Nanobody changes against a Streptobacillus moniliformis helix-turn-helix domain protein

The starting design is a 126-residue nanobody (VHH) with no reliably modelled position on its target, a helix-turn-helix domain protein from Streptobacillus moniliformis. Every structure and binding outcome here is predicted, not measured.

Target: MKKSSNFKFRLKEALKIKNISQRMLALQTNLAPATIANYLNGRNSAKYENIEKISKVLNVDPQWLDGYDVPFSNLYANYSFTAEEKKYLDNWLNTNQLYFDSLNITSIDKENLKQAMIESFIRSLKNKDK

Starting nanobody: QVQLVESGGGLVQAGGSLRLSCAASGRTFSDFLMGWFRQAPGKEREIVGAIDGDNGSTYYADSVRGRVTISRDYAQNTVYLQMNSLKPEDTAVYYCAALDENSEGGGLDASGYDYWGQGTQVTVSS

Computed backbone of the complex, before any changes:
Amino acid sequence: MKKSSNFKFRLKEALKIKNISQRMLALQTNLAPATIANYLNGRNSAKYENIEKISKVLNVDPQWLDGYDVPFSNLYANYSFTAEEKKYLDNWLNTNQLYFDSLNITSIDKENLKQAMIESFIRSLKNKDK
Amino acid sequence: QVQLVESGGGLVQAGGSLRLSCAASGRTFSDFLMGWFRQAPGKEREIVGAIDGDNGSTYYADSVRGRVTISRDYAQNTVYLQMNSLKPEDTAVYYCAALDENSEGGGLDASGYDYWGQGTQVTVSS
């Protein structure tokens, strides 16, 4: 499994996307505020146990959070879109929805594909200067 | 010196709505993670939700999720708890609490919070 990032960078990214503060993350994970701060500064590596706790609170894949190139499960469910971004995303999804309907696949598989497409769309937005 | 004063409690019929206020003085609430707790008769004090005073991120306990909203008013240095679709099980004394960023505590339980209000009674009749 390919790794293109690390926990420190992914944690910073996830907090920004989810609009969750360090203090709120510490509260919800029941981890000391200093522990979260040290993860963000790179002073400490995180045990898998804590990566898993943090990933559950942030609703992201724990392997993604650890820097691996895997899908961002539910990462973008809480992404705040502008009205213009929502309009573009809705049009893009509608165009591809007709294609997925023609494939005659299960509702769960359609939802997984939608999440992957939303993830790709958000990644494209992040690569443009906001 | 930091003081927290809750208000807005009272008697309300089931299905009704109520908004509680927590007025902070001495320091701006943006210095704190602000929590709402409640204590029903014979039970331990439990978290209802919290808001980061600086960036506005929120947390809600599963027992109230979808029925409460926490908001803030910087001009009045006040945090609000809007409660909708109230149930008799919501009957409790509601407390506002503040957690300083330098605190060693700060989980979902009440231990470790630095400042507390006196509480305001909410009673939901069936």
């Amino acid at each position: 499994m390919k790794k293109s990032s690390n926990f420190k960078f992914r944690l910073k990214e996830a907090l920004k996307i989810k609009n969750i503060s360090q203090r709120m993350l510490a509260l919800q994970t029941n981890l000391a505020p200093a522990t979260i701060a040290n993860y963000l500064n790179g002073r400490n590596s995180a045990k898998y146990e804590n990566i898993e706790k943090i990933s559950k609170v942030l609703n992201v894949d724990p392997q993604w959070l650890d820097g691996y190139d895997v899908p961002f499960s539910n990462l973008y469910a809480n992404y705040s879109f502008t009205a213009e971004e929502k309009k573009y995303l809705d049009n893009w999804l509608n165009t591809n929805q007709l294609y997925f309907d023609s494939l005659n696949i299960t509702s769960i598989d359609k939802e997984n594909l939608k999440q992957a497409m939303i993830e790709s769309f958000i990644r494209s937005l992040k690569n443009k200067d906001k | 010196q930091v003081q927290l004063v809750e208000s807005g409690g009272g008697l309300v019929q089931a299905g009704g709505s109520l908004r509680l206020s927590c007025a902070a003085s001495g320091r701006t609430f943006s210095d704190f993670l602000m929590g709402w707790f409640r204590q029903a008769p014979g039970k331990e004090r439990e978290i209802v939700g919290a808001i980061d005073g600086d960036n506005g991120s929120t947390y809600y306990a599963d027992s109230v999720r979808g029925r409460v909203t926490i908001s803030r008013d910087y001009a009045q240095n006040t945090v609000y708890l809007q409660m909708n679709s109230l149930k008799p099980e919501d009957t409790a004394v509601y407390y506002c609490a503040a957690l300083d960023e330098n605190s060693e505590g700060g989980g979902l339980d009440a231990s470790g919070y630095d400042y507390w209000g006196q509480g305001t009674q909410v009673t939901v009749s069936s």

Numbering is sequential along each chain, not an antibody scheme. Each candidate changes the nanobody and is compared with the parent sequence, meaning the best design so far.

1. G106S changes a CDR3 glycine with no assignable contacts. When it is introduced, predicted binding holds about steady. The nanobody still has no dependable pose, and the parent stays.

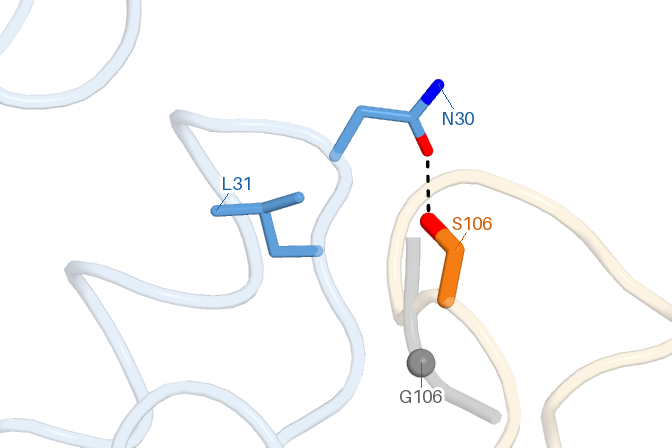
G106S near target N30 and L31, with the old binder laid onto the new pose; in close-ups the old side chain is gray, the new one orange and target residues blue. Dashes in these pictures mark polar contacts in a single prediction; some don't hold up in repeat predictions, and the text doesn't count them.

2. L33N in CDR1 comes with S57T in CDR2, and neither old residue has a known partner. Together they lower predicted affinity and are dropped. With no trustworthy pose, neither can be singled out.

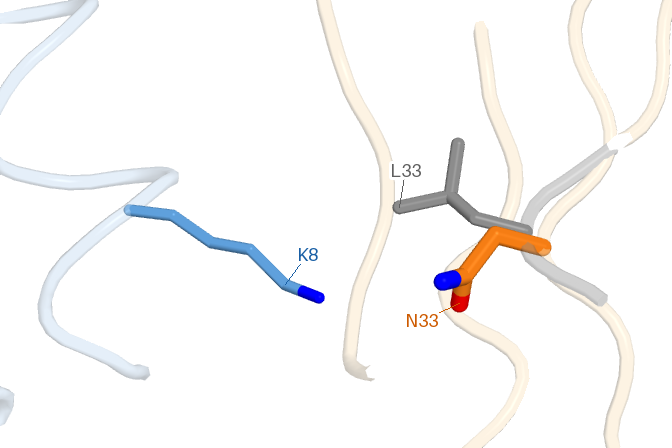
L33N near target K8, with the old binder laid onto the new pose.

3. G106N returns to the unplaced CDR3 glycine. It appears to improve predicted binding and is kept. A credible pose emerges, with N106 packing on target A26 and P33 and hydrogen-bonding to target N30. The amide probably offers an anchor that serine could not supply in this background.

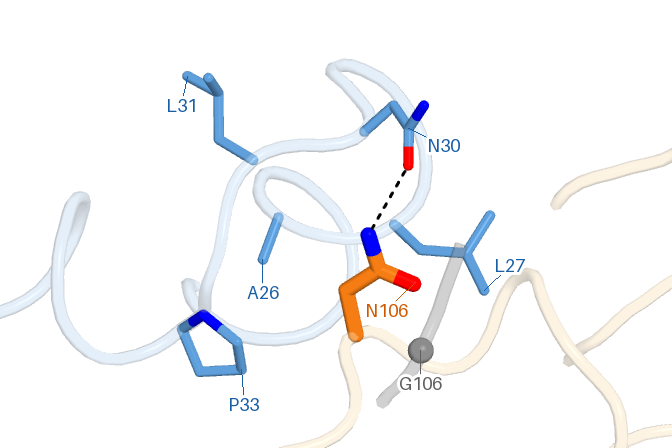
G106N with target A26, L27, N30, L31 and P33.

4. Y59H changes a CDR2 tyrosine lying against target M24, L27 and Q28. When it enters the parent sequence, predicted binding declines sharply, so tyrosine stays. The pose becomes uncertain, perhaps because the smaller, more polar ring covers this largely hydrophobic helix face poorly.

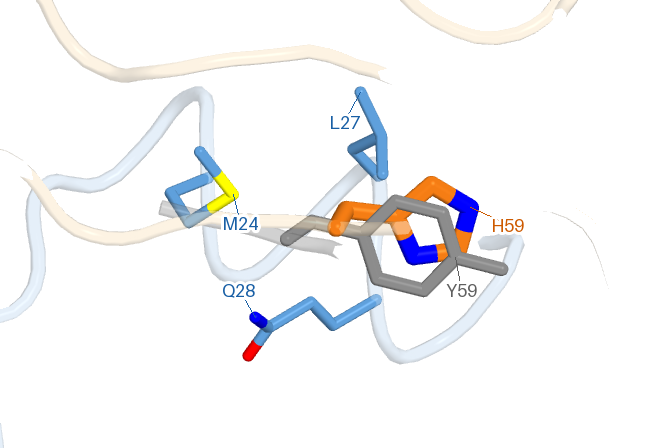
Y59H with target M24, L27 and Q28.

5. I51T changes a CDR2 residue that only grazes target M24. It lowers predicted affinity and is discarded. No clear pose remains. So faint a contact hardly explains that, though isoleucine may support the loop from within.

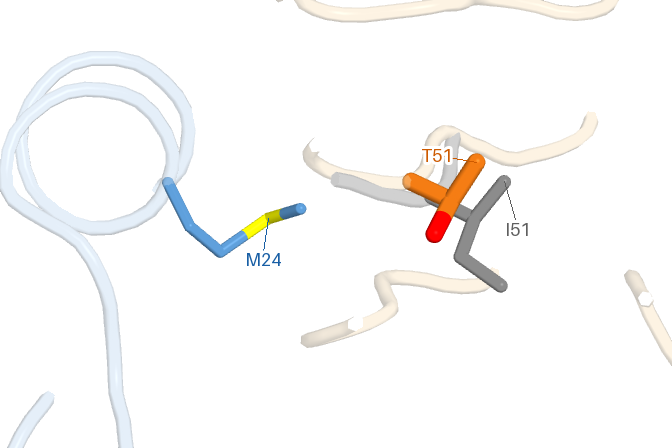
I51T with target M24.

6. E104V changes a CDR3 glutamate at the fringe of target P33. The model suggests greatly impaired binding, so the parent stays. The nanobody loses its defined placement, for reasons the contacts don't reveal.

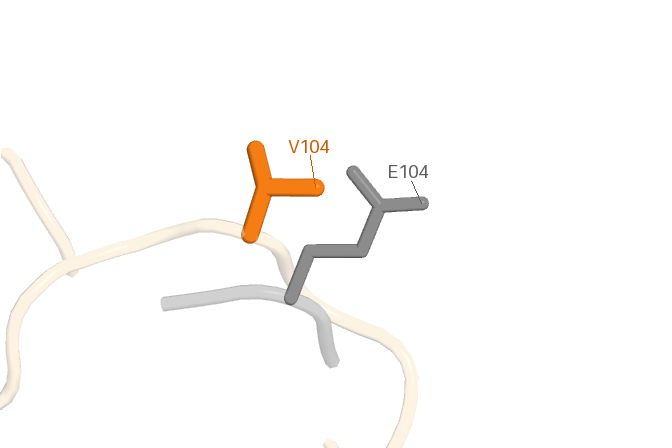
E104V, with no target residue close enough to draw.

7. E101D shortens a CDR3 acid that just brushes target R23. With this change, predicted binding improves, giving a new parent. D101 forms a salt bridge with R23, the backbones of binder S30 and F32 hydrogen-bond to that arginine, and binder L33 packs on target L27. Binder D52 and N55 lose packing on target S21, as does Y59 on target M24. The shorter acid seems to hold R23 where CDR1 can also reach it.

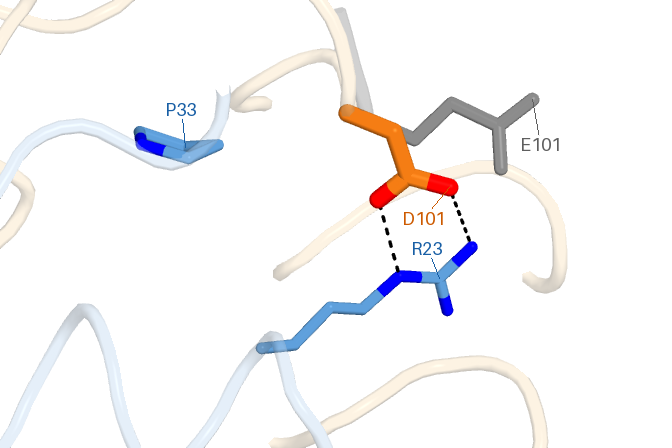
E101D with target R23 and P33, the old binder laid onto the new pose.

8. L33H replaces the CDR1 leucine now resting on target L27. Predicted affinity drops steeply, and leucine is retained. The pose is no longer reliable, plausibly because a polar ring fits badly where two leucines met.

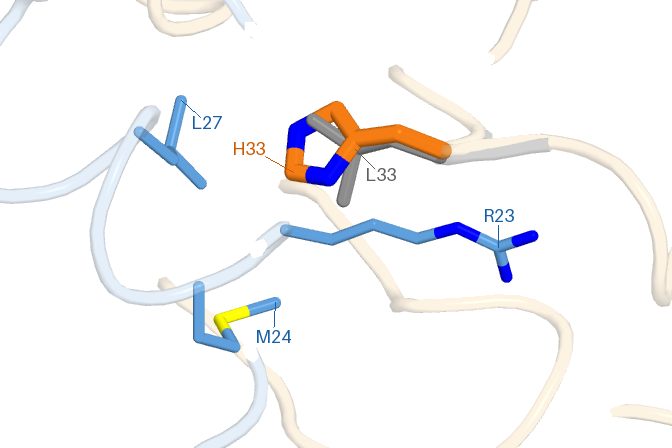
L33H with target R23, M24 and L27, the variant laid onto the earlier design's pose.

9. N106D changes the CDR3 asparagine that hydrogen-bonds to the backbone of target N30 and A32 and packs on target N30 and L31. It appears to impair predicted binding and is dropped. D106 keeps the A32 bond and N30 packing but loses the other contacts. Binder S103 gains packing on target P33, and binder L108 a backbone hydrogen bond to N30, evidently without compensating. Aspartate lacks the amide's hydrogen-bond donor, which may matter beside this target loop.

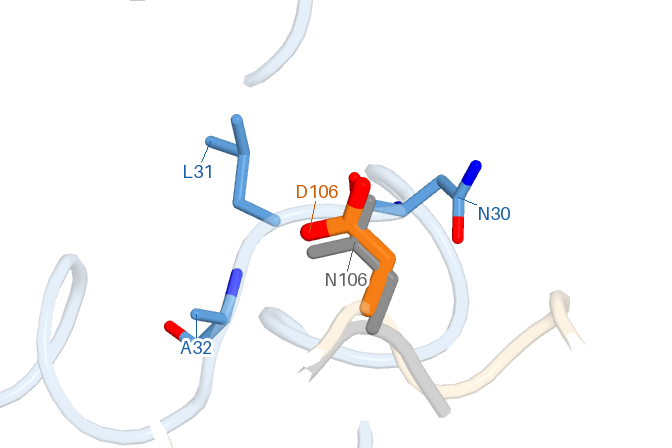
N106D with target N30, L31 and A32.

10. D52A and D101G remove two acids, in CDR2 and CDR3, that form salt bridges with target R23. D52 also packs on R23 and hydrogen-bonds to target S21. With both changes, predicted binding declines, so the parent stays. The pose shifts, leaving A52 skimming target S21 and M24 and G101 bonding to R23 through its backbone. Binder L33 and Y59 gain packing, but CDR1 loses its backbone bonds to R23. Dismantling the arginine's surroundings is the likely cost, though it can't be divided between the changes.

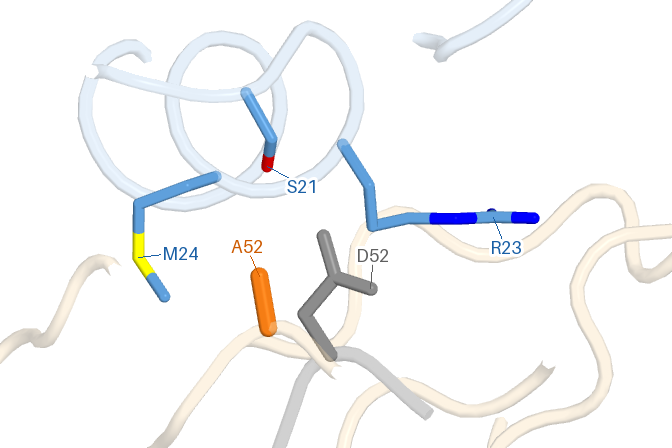
D52A with target S21, R23 and M24.

11. D54L changes a CDR2 acid in marginal contact with target R23. It leaves predicted affinity about unchanged and is not adopted. Leucine is just as peripheral, although binder Y59 gains packing on target M24 and binder S103 on target P33. Apparently not every acid near R23 matters.

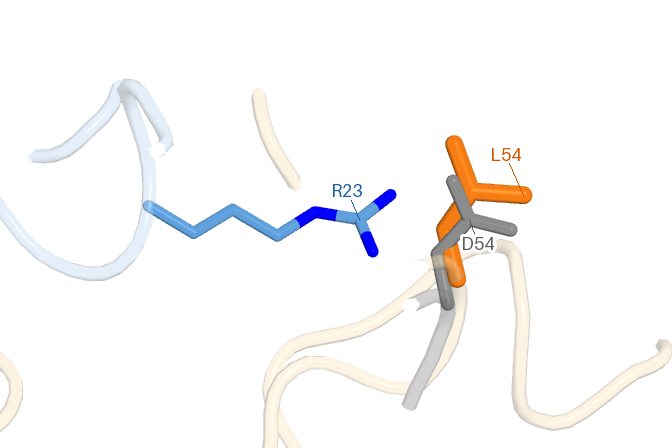
D54L with target R23.

12. A50V in CDR2 comes with G105A in CDR3. A50 lightly touches target M24 and L27, and G105 target A32 and P33. The pair is predicted to impair binding and is rejected. V50 packs on M24 and L27, and the A105 backbone bonds to target R23, but the pose shifts and binder S30, D31 and F32 lose their backbone bonds to R23. New packing here and elsewhere seems a poor trade for that network.

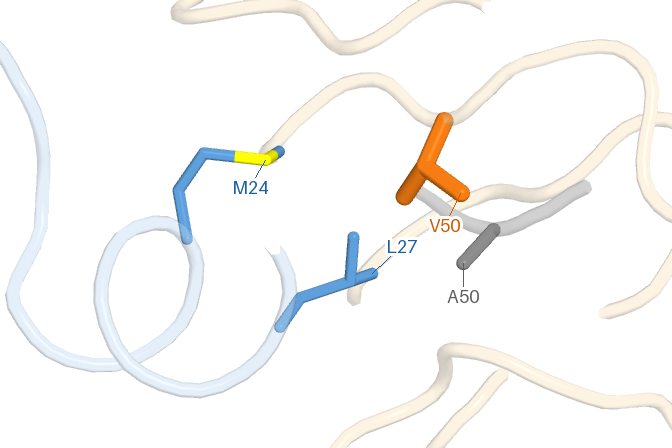
A50V with target M24 and L27.

13. D52E lengthens the CDR2 acid that engages target S21 and R23. When it is introduced, predicted binding falls heavily, so aspartate stays. No dependable pose survives. The charge is the same, which suggests that reach and geometry are critical.

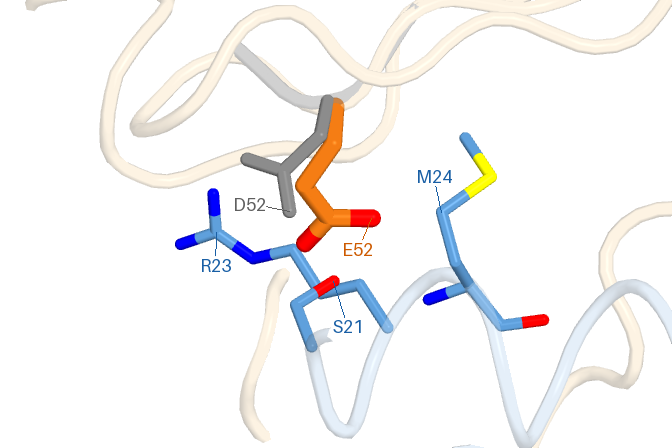
D52E with target S21, R23 and M24, the variant laid onto the earlier design's pose.

14. S57Q changes a CDR2 serine that sits against target M24. It raises predicted affinity and is carried forward. Q57 hydrogen-bonds to the backbone of target N19 and S21 and packs on target I20, while binder L33 adds packing on target R23. The longer side chain probably helps by reaching a loop that serine cannot.

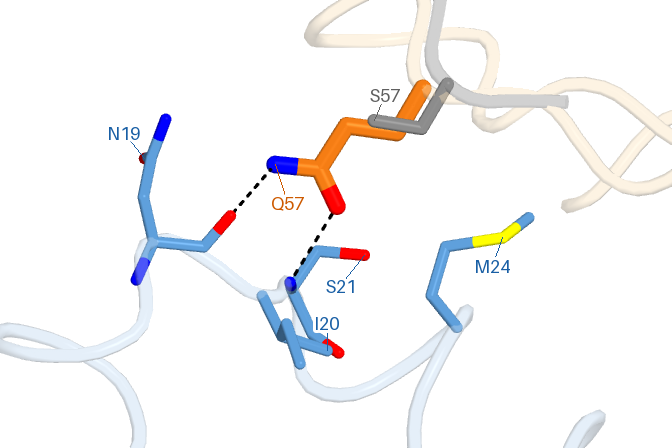
S57Q with target N19, I20, S21 and M24.

15. S103D changes a CDR3 serine that packs on target P33 and shares a backbone-to-backbone hydrogen bond with target A34. It appears to impair predicted binding severely and is dropped. The backbone bond persists and binder Y59 gains packing on target Q28, but the P33 packing goes. A charged group may be unwelcome against this nonpolar spot.

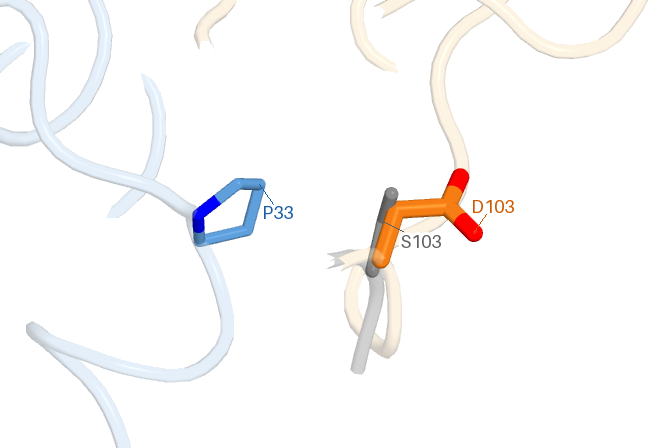
S103D with target P33.

16. G105I and N106S change neighbours in CDR3. G105 grazes target A32 and P33, while N106 packs on target N30 and bonds to the backbone of N30 and A32. When both are introduced, predicted binding improves, and they join the parent sequence. I105 still makes only glancing contact, and S106 hydrogen-bonds to N30 and packs on target N30 and L31. Isoleucine may stiffen the loop, but neither change is isolated. Serine made no difference in candidate 1, so its value may depend on context.

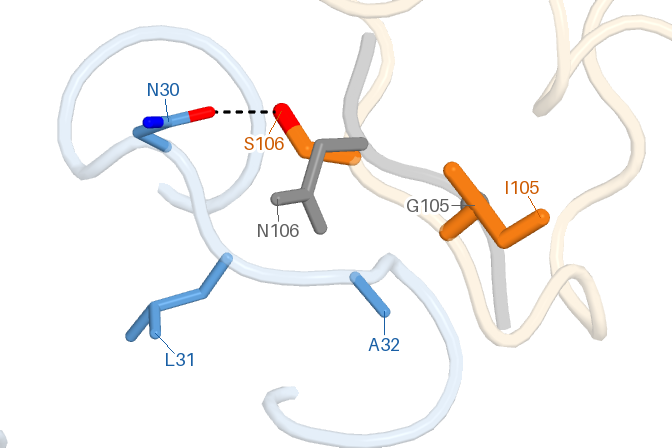
N106S and G105I with target N30, L31 and A32.

17. D101E and I105A change the CDR3 acid paired with target R23 and the isoleucine skirting target A32 and P33. They lower predicted affinity greatly, and neither is kept. E101 retains the salt bridge and adds packing on R23, while A105 remains marginal, so the contacts don't explain the drop. It agrees with the preference for aspartate in candidate 7, but I105A could contribute.

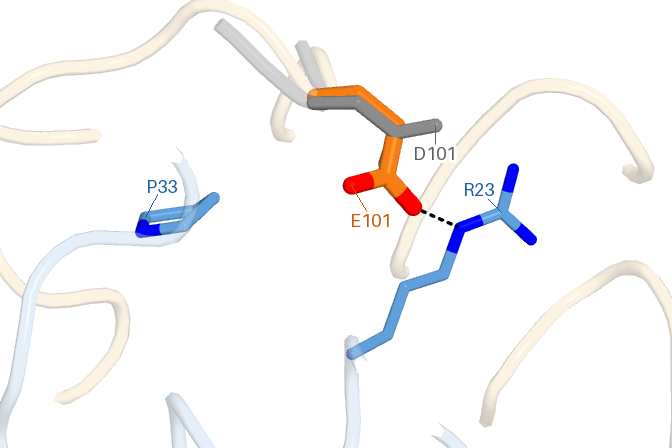
D101E with target R23 and P33.

18. F32P changes a CDR1 residue whose backbone bonds to target R23, and Y59R replaces the CDR2 tyrosine on target M24 and L27. The pair is predicted to weaken binding drastically, so the parent stays. The pose becomes unreliable. Proline could distort CDR1, arginine puts charge on a hydrophobic patch, and either might be responsible.

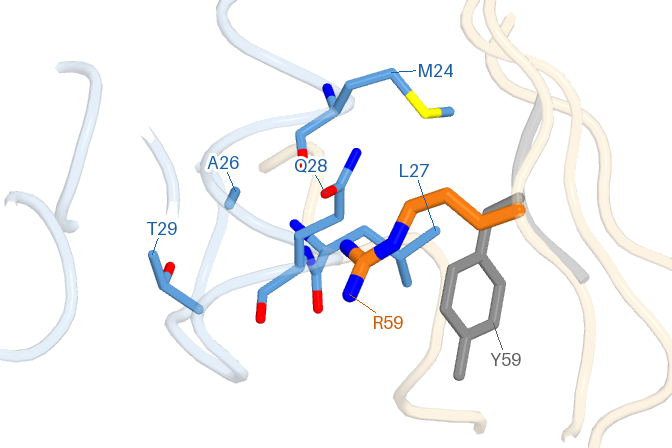
Y59R with target M24, A26, L27, Q28 and T29, the variant laid onto the earlier design's pose.

The best design overall is candidate 16, which differs from the start by S57Q, E101D, G105I and G106S. It is predicted to bind far better than the start, with a confidently modelled interface.

Final nanobody: QVQLVESGGGLVQAGGSLRLSCAASGRTFSDFLMGWFRQAPGKEREIVGAIDGDNGQTYYADSVRGRVTISRDYAQNTVYLQMNSLKPEDTAVYYCAALDDNSEISGLDASGYDYWGQGTQVTVSS

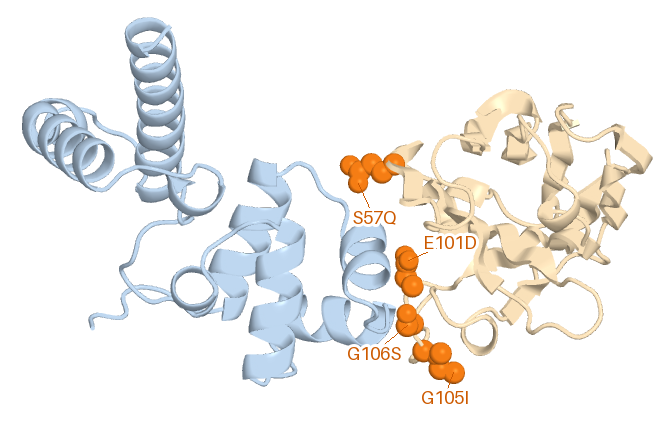
The final complex, with the target pale blue, the binder pale orange and side chains that differ from the start as orange spheres.

For this target, the predictions favor a binder that surrounds R23, using short acids at binder positions 52 and 101 and the backbone of binder S30, D31 and F32. Beside it, the helix face at target M24 and L27 suits hydrophobic or aromatic cover, supplied by binder L33, Y59 and L108.

The flanking target loops favor neutral polar partners. Binder Q57 reaches the backbone of target N19 and S21, and position 106 meets target N30 with asparagine or, best so far, serine alongside I105. Binder L99 and a small, uncharged S103 pack on target P33, with S103 also bonding to the backbone of target A34.

The predictions argue against lengthening the acids at binder 52 and 101, putting histidine at 33 or 59, adding aspartate at 103 or 106, or trading the CDR1 bonds to target R23 for extra packing. Binder position 54 tolerates leucine, but I51 and E104 are best kept, since light contact does not guarantee that a residue is free to change.